Tuning a nanobody against a cupin domain protein

The surface this nanobody covers on its target, a cupin domain protein from Eubacteriales, is a patch of hydrophobic strand residues bordered by lysines. An asparagine-rich stretch near the N-terminus lies at one edge, and a loop carrying proline and histidines at another. All the structures here are computed, and the effect of each sequence change is inferred from those predictions rather than measured.

The target sequence: MNLNNNDIIKVANIDNIDEGKEIIAMNKKFKTICFVFDVGKGLPNHTHNGYASVLVYDGSVSLEFVNGEKYELNKGDFMPFDARIEHNVIARSKSKVLVTISESLAE

The starting nanobody: QVQLVESGGGLVQAGGSLRLSCAASRRSDIEYDMAWFRQAPGKEREFVAKIKWRGGSTTYGDSVKGRFTISRDKGKNTVYLQMDSLKPEDTAVYYCAASLDGLDLVEPEFFDYWGQGTQVTVSS

Folding the sequences together gives this model.
Amino acid sequence: MNLNNNDIIKVANIDNIDEGKEIIAMNKKFKTICFVFDVGKGLPNHTHNGYASVLVYDGSVSLEFVNGEKYELNKGDFMPFDARIEHNVIARSKSKVLVTISESLAE
Amino acid sequence: QVQLVESGGGLVQAGGSLRLSCAASRRSDIEYDMAWFRQAPGKEREFVAKIKWRGGSTTYGDSVKGRFTISRDKGKNTVYLQMDSLKPEDTAVYYCAASLDGLDLVEPEFFDYWGQGTQVTVSS
């Protein structure tokens, strides 16, 4: 039961997400978004004021940071990172990825 | 569900000013982005300005930087676009939009909710 109109607390089946984007978790501490990207599409250069992760559910992506670090991620790869560093995520094949962004846990 | 309602459009002479308002139907404690886009006849939808709801940081499109100011009033669940030094090329339908993903992106495909738009016409 969710009394807050912004929280998403329900089962999501990633296999049923076939196009575009779907926010599958949302609350005051983190969000998880499922993106479906055609080859060459993705998240252009951006930042988030916190830590994030990418899980490649299907396909392959590159993750490139403004400092020149570049990672090739394939199905099943999970990459946590400091999203405050400007970065992009570009699909090298048709891909389904889970992106989680979070608030700081350091209090 | 978020409903967005724009107001404040109209006809104005070049060099003039207008203030657009966008009222959101619901308040959110979760960080999200509110933005203005515009679409002139025969052109694609163009990013104008964005504000992070909680933090208040702003981003502007190059064509409006220095002339337009986005702001918000949390108490009224309202975002504003102050448009100064208006030019005929600012003529467009202006749309309010919201993105819940928090990724600080300005492309229209990343915005989840859209208003119906308000016409701004700038005459010489």

Numbering runs sequentially along each chain, not by an antibody scheme. Every substitution is in the nanobody and is made on the parent sequence, meaning the best design so far.

The first mutant changes Gly102 to Leu and Leu105 to Met in CDR3. Gly102 grazes the target's Lys31, His48 and Ile101, while Leu105 rests on its Pro44 and His46. If the binder takes on this pair, its predicted engagement will likely be impaired. No reliable binding arrangement emerges. Leucine may crowd the glycine's spot, or flexible methionine may fit the loop less well.

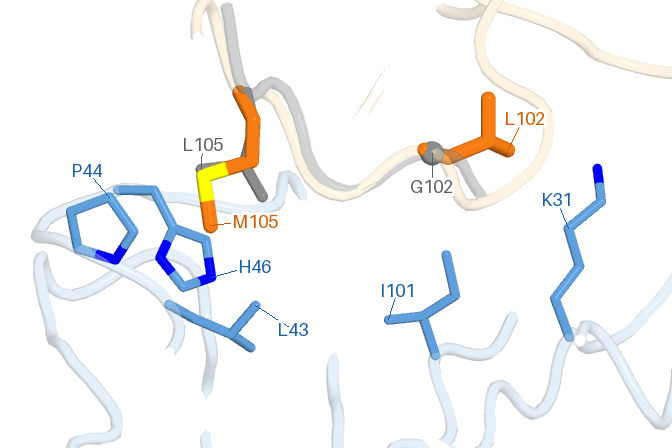
Gly102 to Leu and Leu105 to Met near target Lys31, Pro44, His46 and Ile101, with old side chains gray, new ones orange and target residues blue. Each close-up shows one of several predicted models, with close polar atoms joined by dashes; the description keeps to bonds found in a majority of the models.

Next come Ile30 to Tyr in CDR1 and Asp104 to Lys in CDR3. Ile30 lies against the target's Asn6, Met26 and Asn27, and Asp104 skims its His46 and Thr47. This variant is predicted to bind worse. Tyr30 keeps the old contacts, reaches target Asn5 and hydrogen-bonds to Asp7, but binder Ser28 loses its hydrogen bond to Asn6. That loss, or the charge reversal at 104, may outweigh the gains.

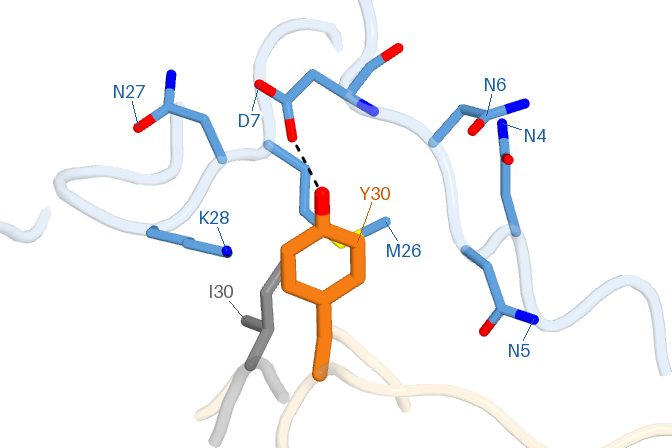
Ile30 to Tyr beside target Asn5, Asn6, Asp7, Met26 and Asn27.

Leu100 to Gln and Phe110 to Gln both alter CDR3. Leu100 touches target Met26, Phe110 covers Phe35, Leu43 and Pro44, and their backbones bond to Lys31 and Lys21 respectively. According to the prediction, this mutant binds worse than the parent sequence. Its placement is uncertain, plausibly because glutamine is a poor substitute for an aromatic ring on a greasy patch.

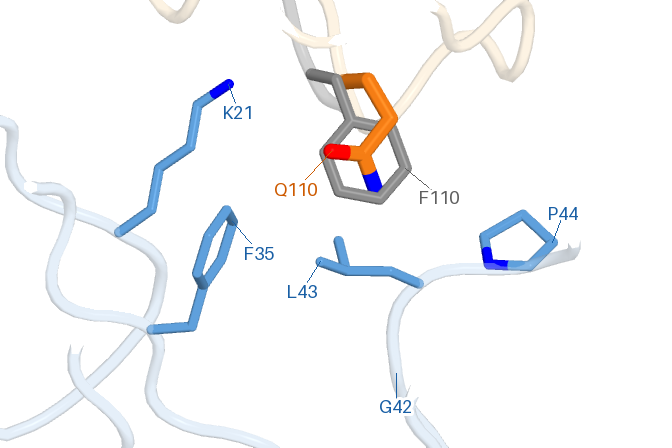
Phe110 to Gln with target Lys21, Phe35, Leu43 and Pro44.

In CDR1, Ser28 to Tyr is paired with Asp29 to Asn. Ser28 hydrogen-bonds to target Asn6, and Asp29 brushes Asn6 and Lys28. In the model, this looks like neither a better nor a worse binder. Tyr28 gives up the hydrogen bond while Asn29 settles against target Asn4 and Asn5, perhaps an even trade.

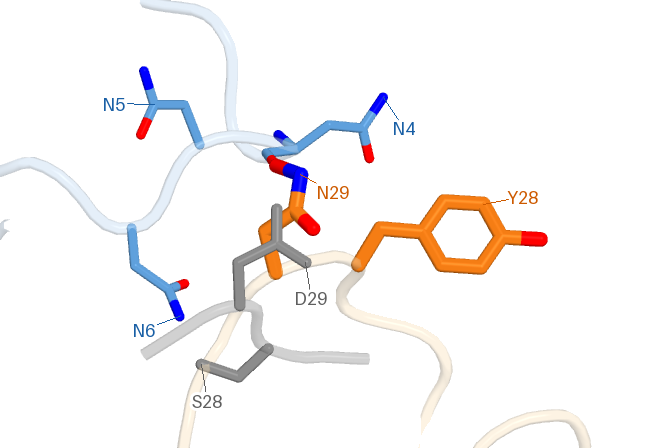
Ser28 to Tyr and Asp29 to Asn near target Asn4, Asn5 and Asn6, with the old binder laid onto the new pose.

Asp29 to Gly and Glu107 to Asn remove acids that only graze the target, the first at Asn6 and Lys28, the second at Pro44. Predicted binding is preserved. Both replacements stay peripheral, and binder Leu100 slips off target Met26. Neither charge seems to contribute much.

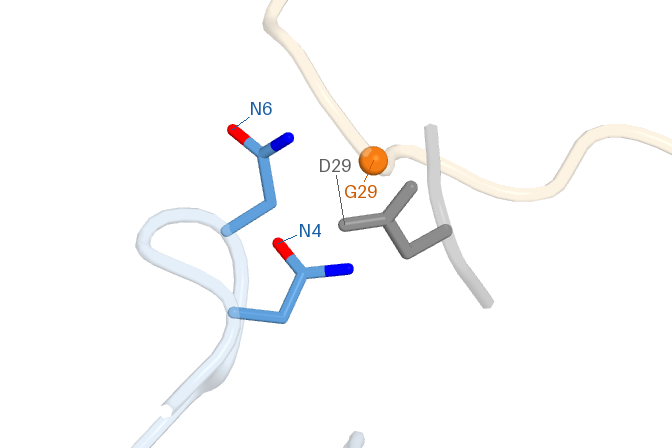
Asp29 to Gly near target Asn4 and Asn6, with the old binder laid onto the new pose.

Another mutant combines Ile30 to Leu, at the contact with target Asn6, Met26 and Asn27, and Leu105 to Tyr, over Pro44 and His46. The change badly hurts predicted binding. The nanobody finds no convincing position, possibly because tyrosine is too bulky for the leucine's place.

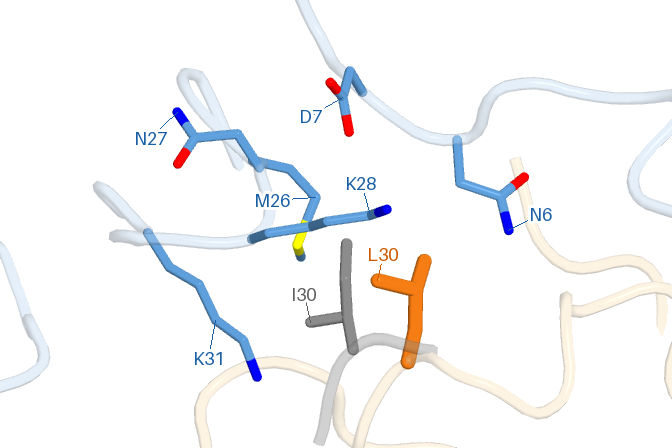
Ile30 to Leu among target Asn6, Met26 and Asn27.

Leu105 to Thr comes with Asp112 to Glu. Leu105 sits on the target's Pro44 and His46, and Asp112 forms a salt bridge with its Lys21. With these substitutions, predicted engagement is severely impaired, and the model cannot place the binder reliably. Threonine offers less hydrophobic surface, and the longer glutamate could misalign the salt bridge.

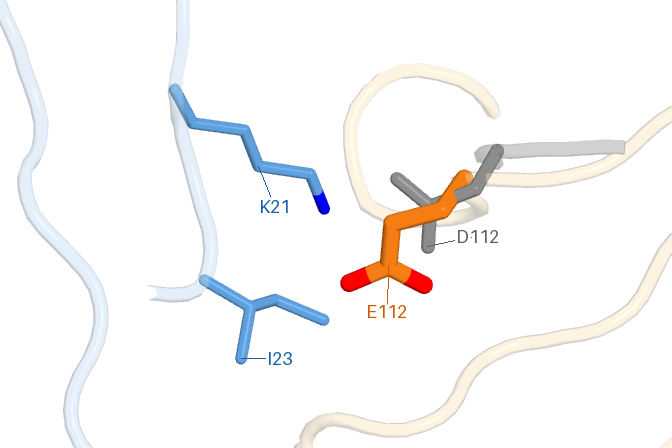
Asp112 to Glu beside target Lys21 and Ile23.

Ile30 to Leu now accompanies Lys52 to Met in CDR2. Ile30 contacts target Asn6, Met26 and Asn27, whereas Lys52 has no lasting partner. This variant is predicted to bind better and becomes the parent sequence. The contacts do not explain why: Leu30 only brushes Asn6 and Met26, Met52 stays clear, and Ser28 loses its bond to Asn6. The result does point to Tyr105 as the problem in the earlier Leu30 mutant.

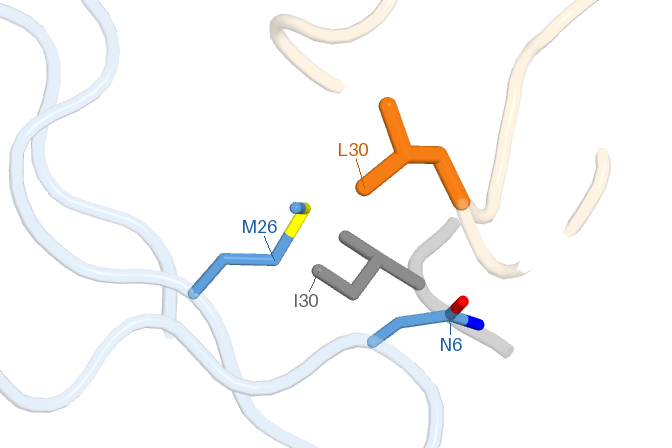
Ile30 to Leu near target Asn6 and Met26, with the old binder laid onto the new pose.

The following mutant takes Ser99 to Glu and Leu105 to Phe. Ser99 lightly touches target Lys21, and Leu105 lies on Pro44 and His46. According to the prediction, it binds far worse than the parent sequence, with no dependable docking arrangement. Met, Tyr, Thr and Phe at 105 have all accompanied losses, suggesting a specific fit for leucine, although none was tested alone.

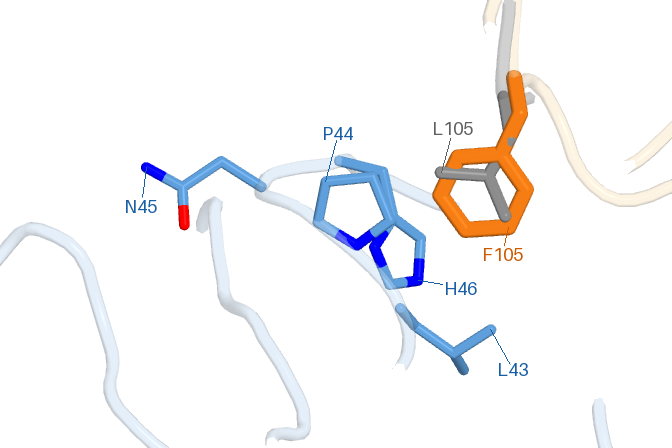
Leu105 to Phe against target Leu43, Pro44, Asn45 and His46.

Leu30 to Gly and Gly102 to Ala alter light contacts, the first with target Asn6 and Met26, the second with Lys31, His48 and Ile101. The modelled variant looks like a much worse binder. Ala102 makes a backbone hydrogen bond to His48, but the binder shifts and its Arg54 leaves target Glu103. Position 102 may have little room for a side chain, or glycine may loosen CDR1.

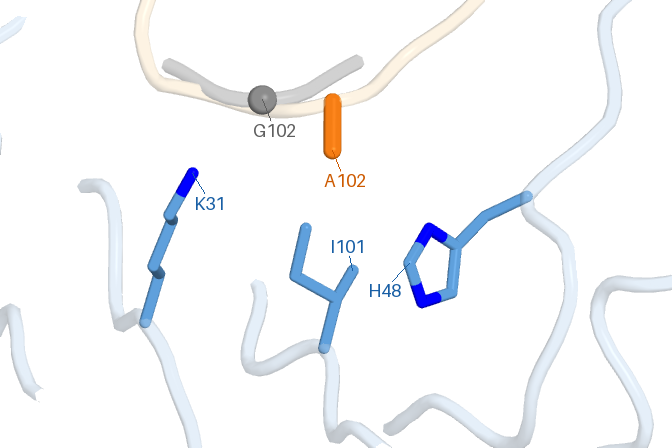
Gly102 to Ala with target Lys31, His48 and Ile101.

Then come Leu100 to Arg and Glu107 to Gln. In this parent, Leu100 contributes only its backbone bond to target Lys31, and Glu107 leans on Pro44. Predicted binding is enhanced, and both substitutions are carried forward. Arg100 keeps that bond, lies along Met26 and hydrogen-bonds to the backbone of Asn6, while Gln107 eases off Pro44. Binder Glu31 gains a backbone bond to Asn6 too, although Arg54 trades its salt bridge with target Glu103 for a place near the like-charged Lys31. Arginine probably suits the site because its long stem covers methionine while its tip donates hydrogen bonds.

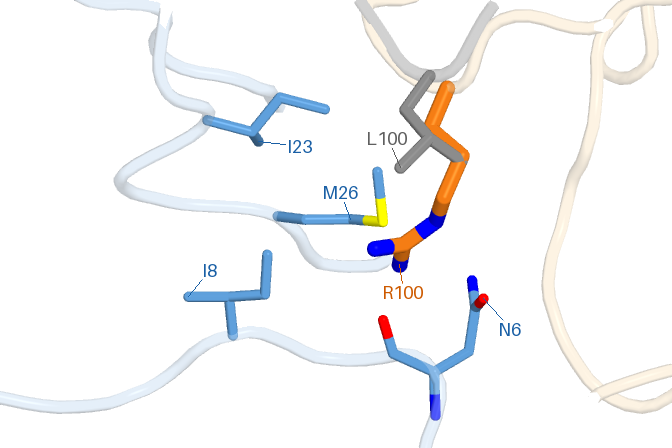
Leu100 to Arg with target Asn6, Ile8, Ile23 and Met26.

Leu103 to Ile and Pro108 to Ala are both in CDR3. Leu103 rests on target Phe35 and Ile101, while Pro108 makes no consistent contact. The change helps predicted binding, giving a new parent sequence. Ile103 exchanges Phe35 for Ile33 and keeps Ile101, and binder Leu105 now reaches Leu43. Isoleucine's branching may fit the strands better, or losing the proline may let the loop settle.

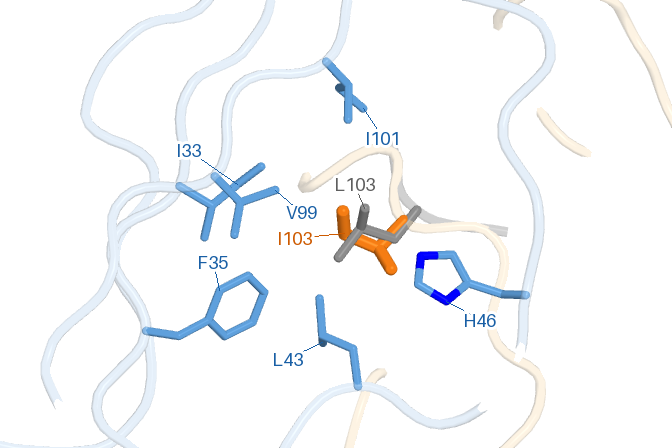
Leu103 to Ile among target Ile33, Phe35, Leu43 and Ile101.

Met34 to Glu in CDR1 and Trp53 to Tyr in CDR2 replace residues with no stable hold on the target. If the binder takes on both, its engagement is expected to be enhanced, so they are kept. Neither new residue engages the target, but binder Glu31 adds a hydrogen bond to Asn6. Any benefit is probably indirect, perhaps through loop shape.

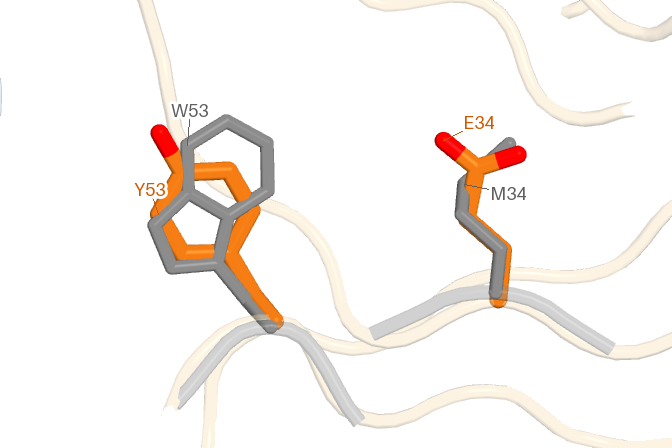
Met34 to Glu and Trp53 to Tyr, with no target residue close enough to be drawn.

Leu30 to Tyr is joined by Arg54 to Ile. Leu30 now lies against target Asn5 and Asn6, while Arg54 bonds to the backbone of Asn27 and rests on Lys31. This variant is predicted to bind far worse. Tyr30 just skims Asn6, and Ile54 loses touch with the target. Binder Glu31 and Arg100 each lose a bond to Asn6, and Glu31 its salt bridge to Lys31, so the polar network seems to unravel.

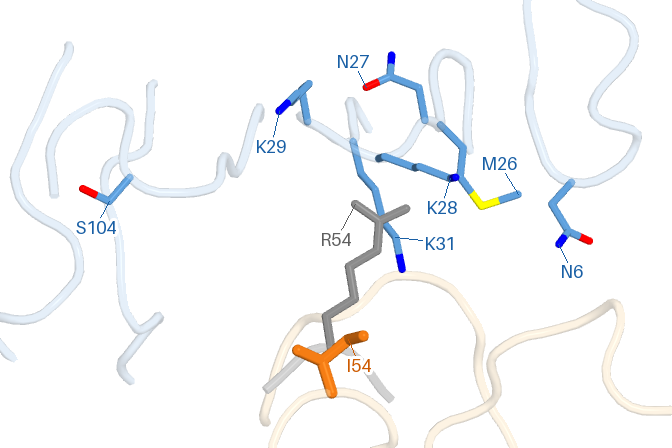
Arg54 to Ile near target Asn27, Lys28, Lys29 and Lys31.

The next pair is Asp33 to Thr and Arg100 to Met. Asp33 has no regular target partner, whereas Arg100 bonds to Asn6 and Lys31 and covers Met26. According to the prediction, this mutant binds much worse than the parent sequence. Met100 retains the Met26 and Lys31 contacts, but both it and binder Glu31 let go of Asn6. Methionine presumably replaces arginine's stem but not its polar tip.

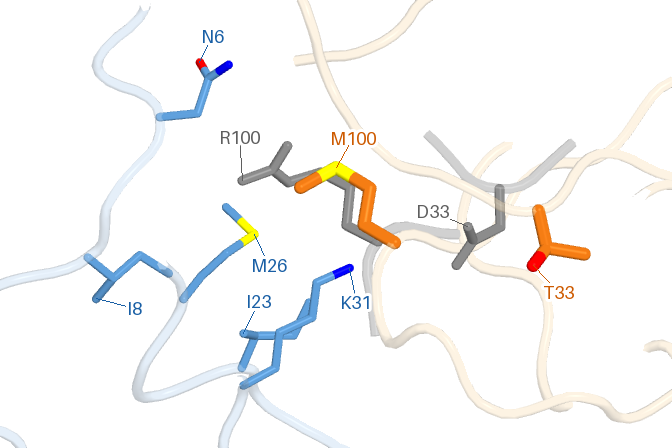
Arg100 to Met and Asp33 to Thr, shown with target Asn6, Met26 and Lys31.

Arg54 to Leu is combined with Asp101 to Thr. Arg54 contacts target Asn27 and Lys31, while Asp101 forms a salt bridge with Lys21 and touches Ile23 and Ile33. The computed variant looks like a far worse binder. Thr101 keeps those neighbors but cannot pair with the lysine's charge. Leu54 merely brushes target Glu103, and binder Glu31 again loses its salt bridge to Lys31. Either substitution could be responsible.

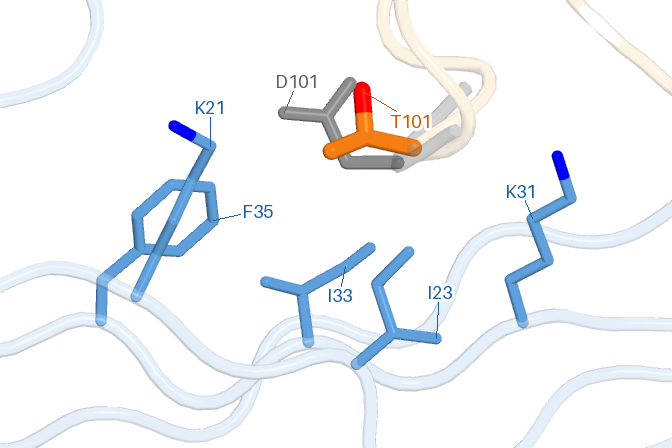
Asp101 to Thr beside target Lys21, Ile23 and Ile33.

Arg100 to Leu and Ile103 to Leu restore starting residues. Arg100 contacts target Asn6, Met26 and Lys31, and Ile103 sits on Ile33 and Ile101. Predicted binding is diminished. Leu103 covers Phe35, Leu43 and Ile101, but Leu100 keeps only its backbone bond to Lys31. Binder Glu31 releases Asn6, and a new backbone bond there from Asp29 apparently cannot compensate.

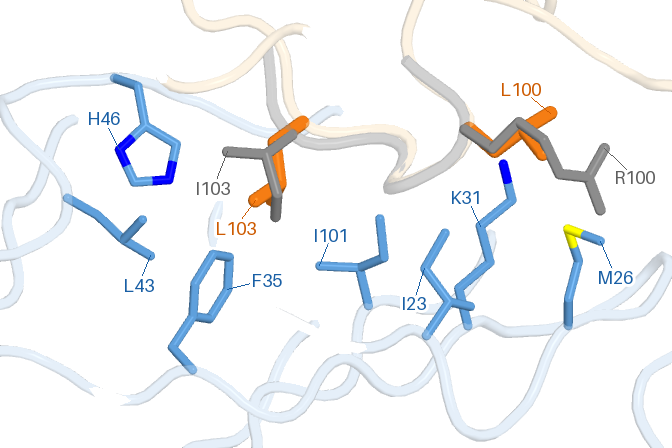
Arg100 to Leu and Ile103 to Leu with target Met26, Lys31, Phe35, Leu43 and Ile101.

The best design overall is the parent sequence that gained Glu34 and Tyr53, which also carries Leu30, Met52, Arg100, Ile103, Gln107 and Ala108. It is predicted to bind far better than the starting nanobody, with a confidently modelled interface.

Its sequence: QVQLVESGGGLVQAGGSLRLSCAASRRSDLEYDEAWFRQAPGKEREFVAKIMYRGGSTTYGDSVKGRFTISRDKGKNTVYLQMDSLKPEDTAVYYCAASRDGIDLVQAEFFDYWGQGTQVTVSS

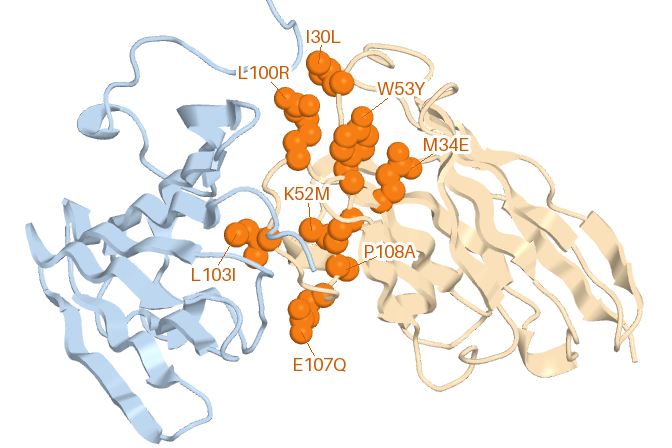
The whole final complex, with the target pale blue, the binder pale orange and side chains that differ from the start as orange spheres.

The predictions favor a hydrophobic center held by polar anchors, though paired substitutions leave each residue's share uncertain. In the center, binder Ile103 covers target Ile33 and Ile101, Leu105 fits against Leu43, Pro44 and His46, and aromatic Phe110 rests on Pro44. Target Lys21 is best met by acids, the binder's Asp101 and Asp112, with hydrogen bonds from Ser99 and the Phe110 backbone.

Around target Asn6, Asn27 and Lys31, the models prefer long side chains that can hydrogen-bond, namely binder Glu31, Arg54 and Arg100, with a modest Leu30 alongside. They argue against replacing either arginine with a purely hydrophobic residue, putting tyrosine at 30, enlarging Gly102, exchanging Leu105 or Phe110, and disturbing the aspartates that pair with Lys21.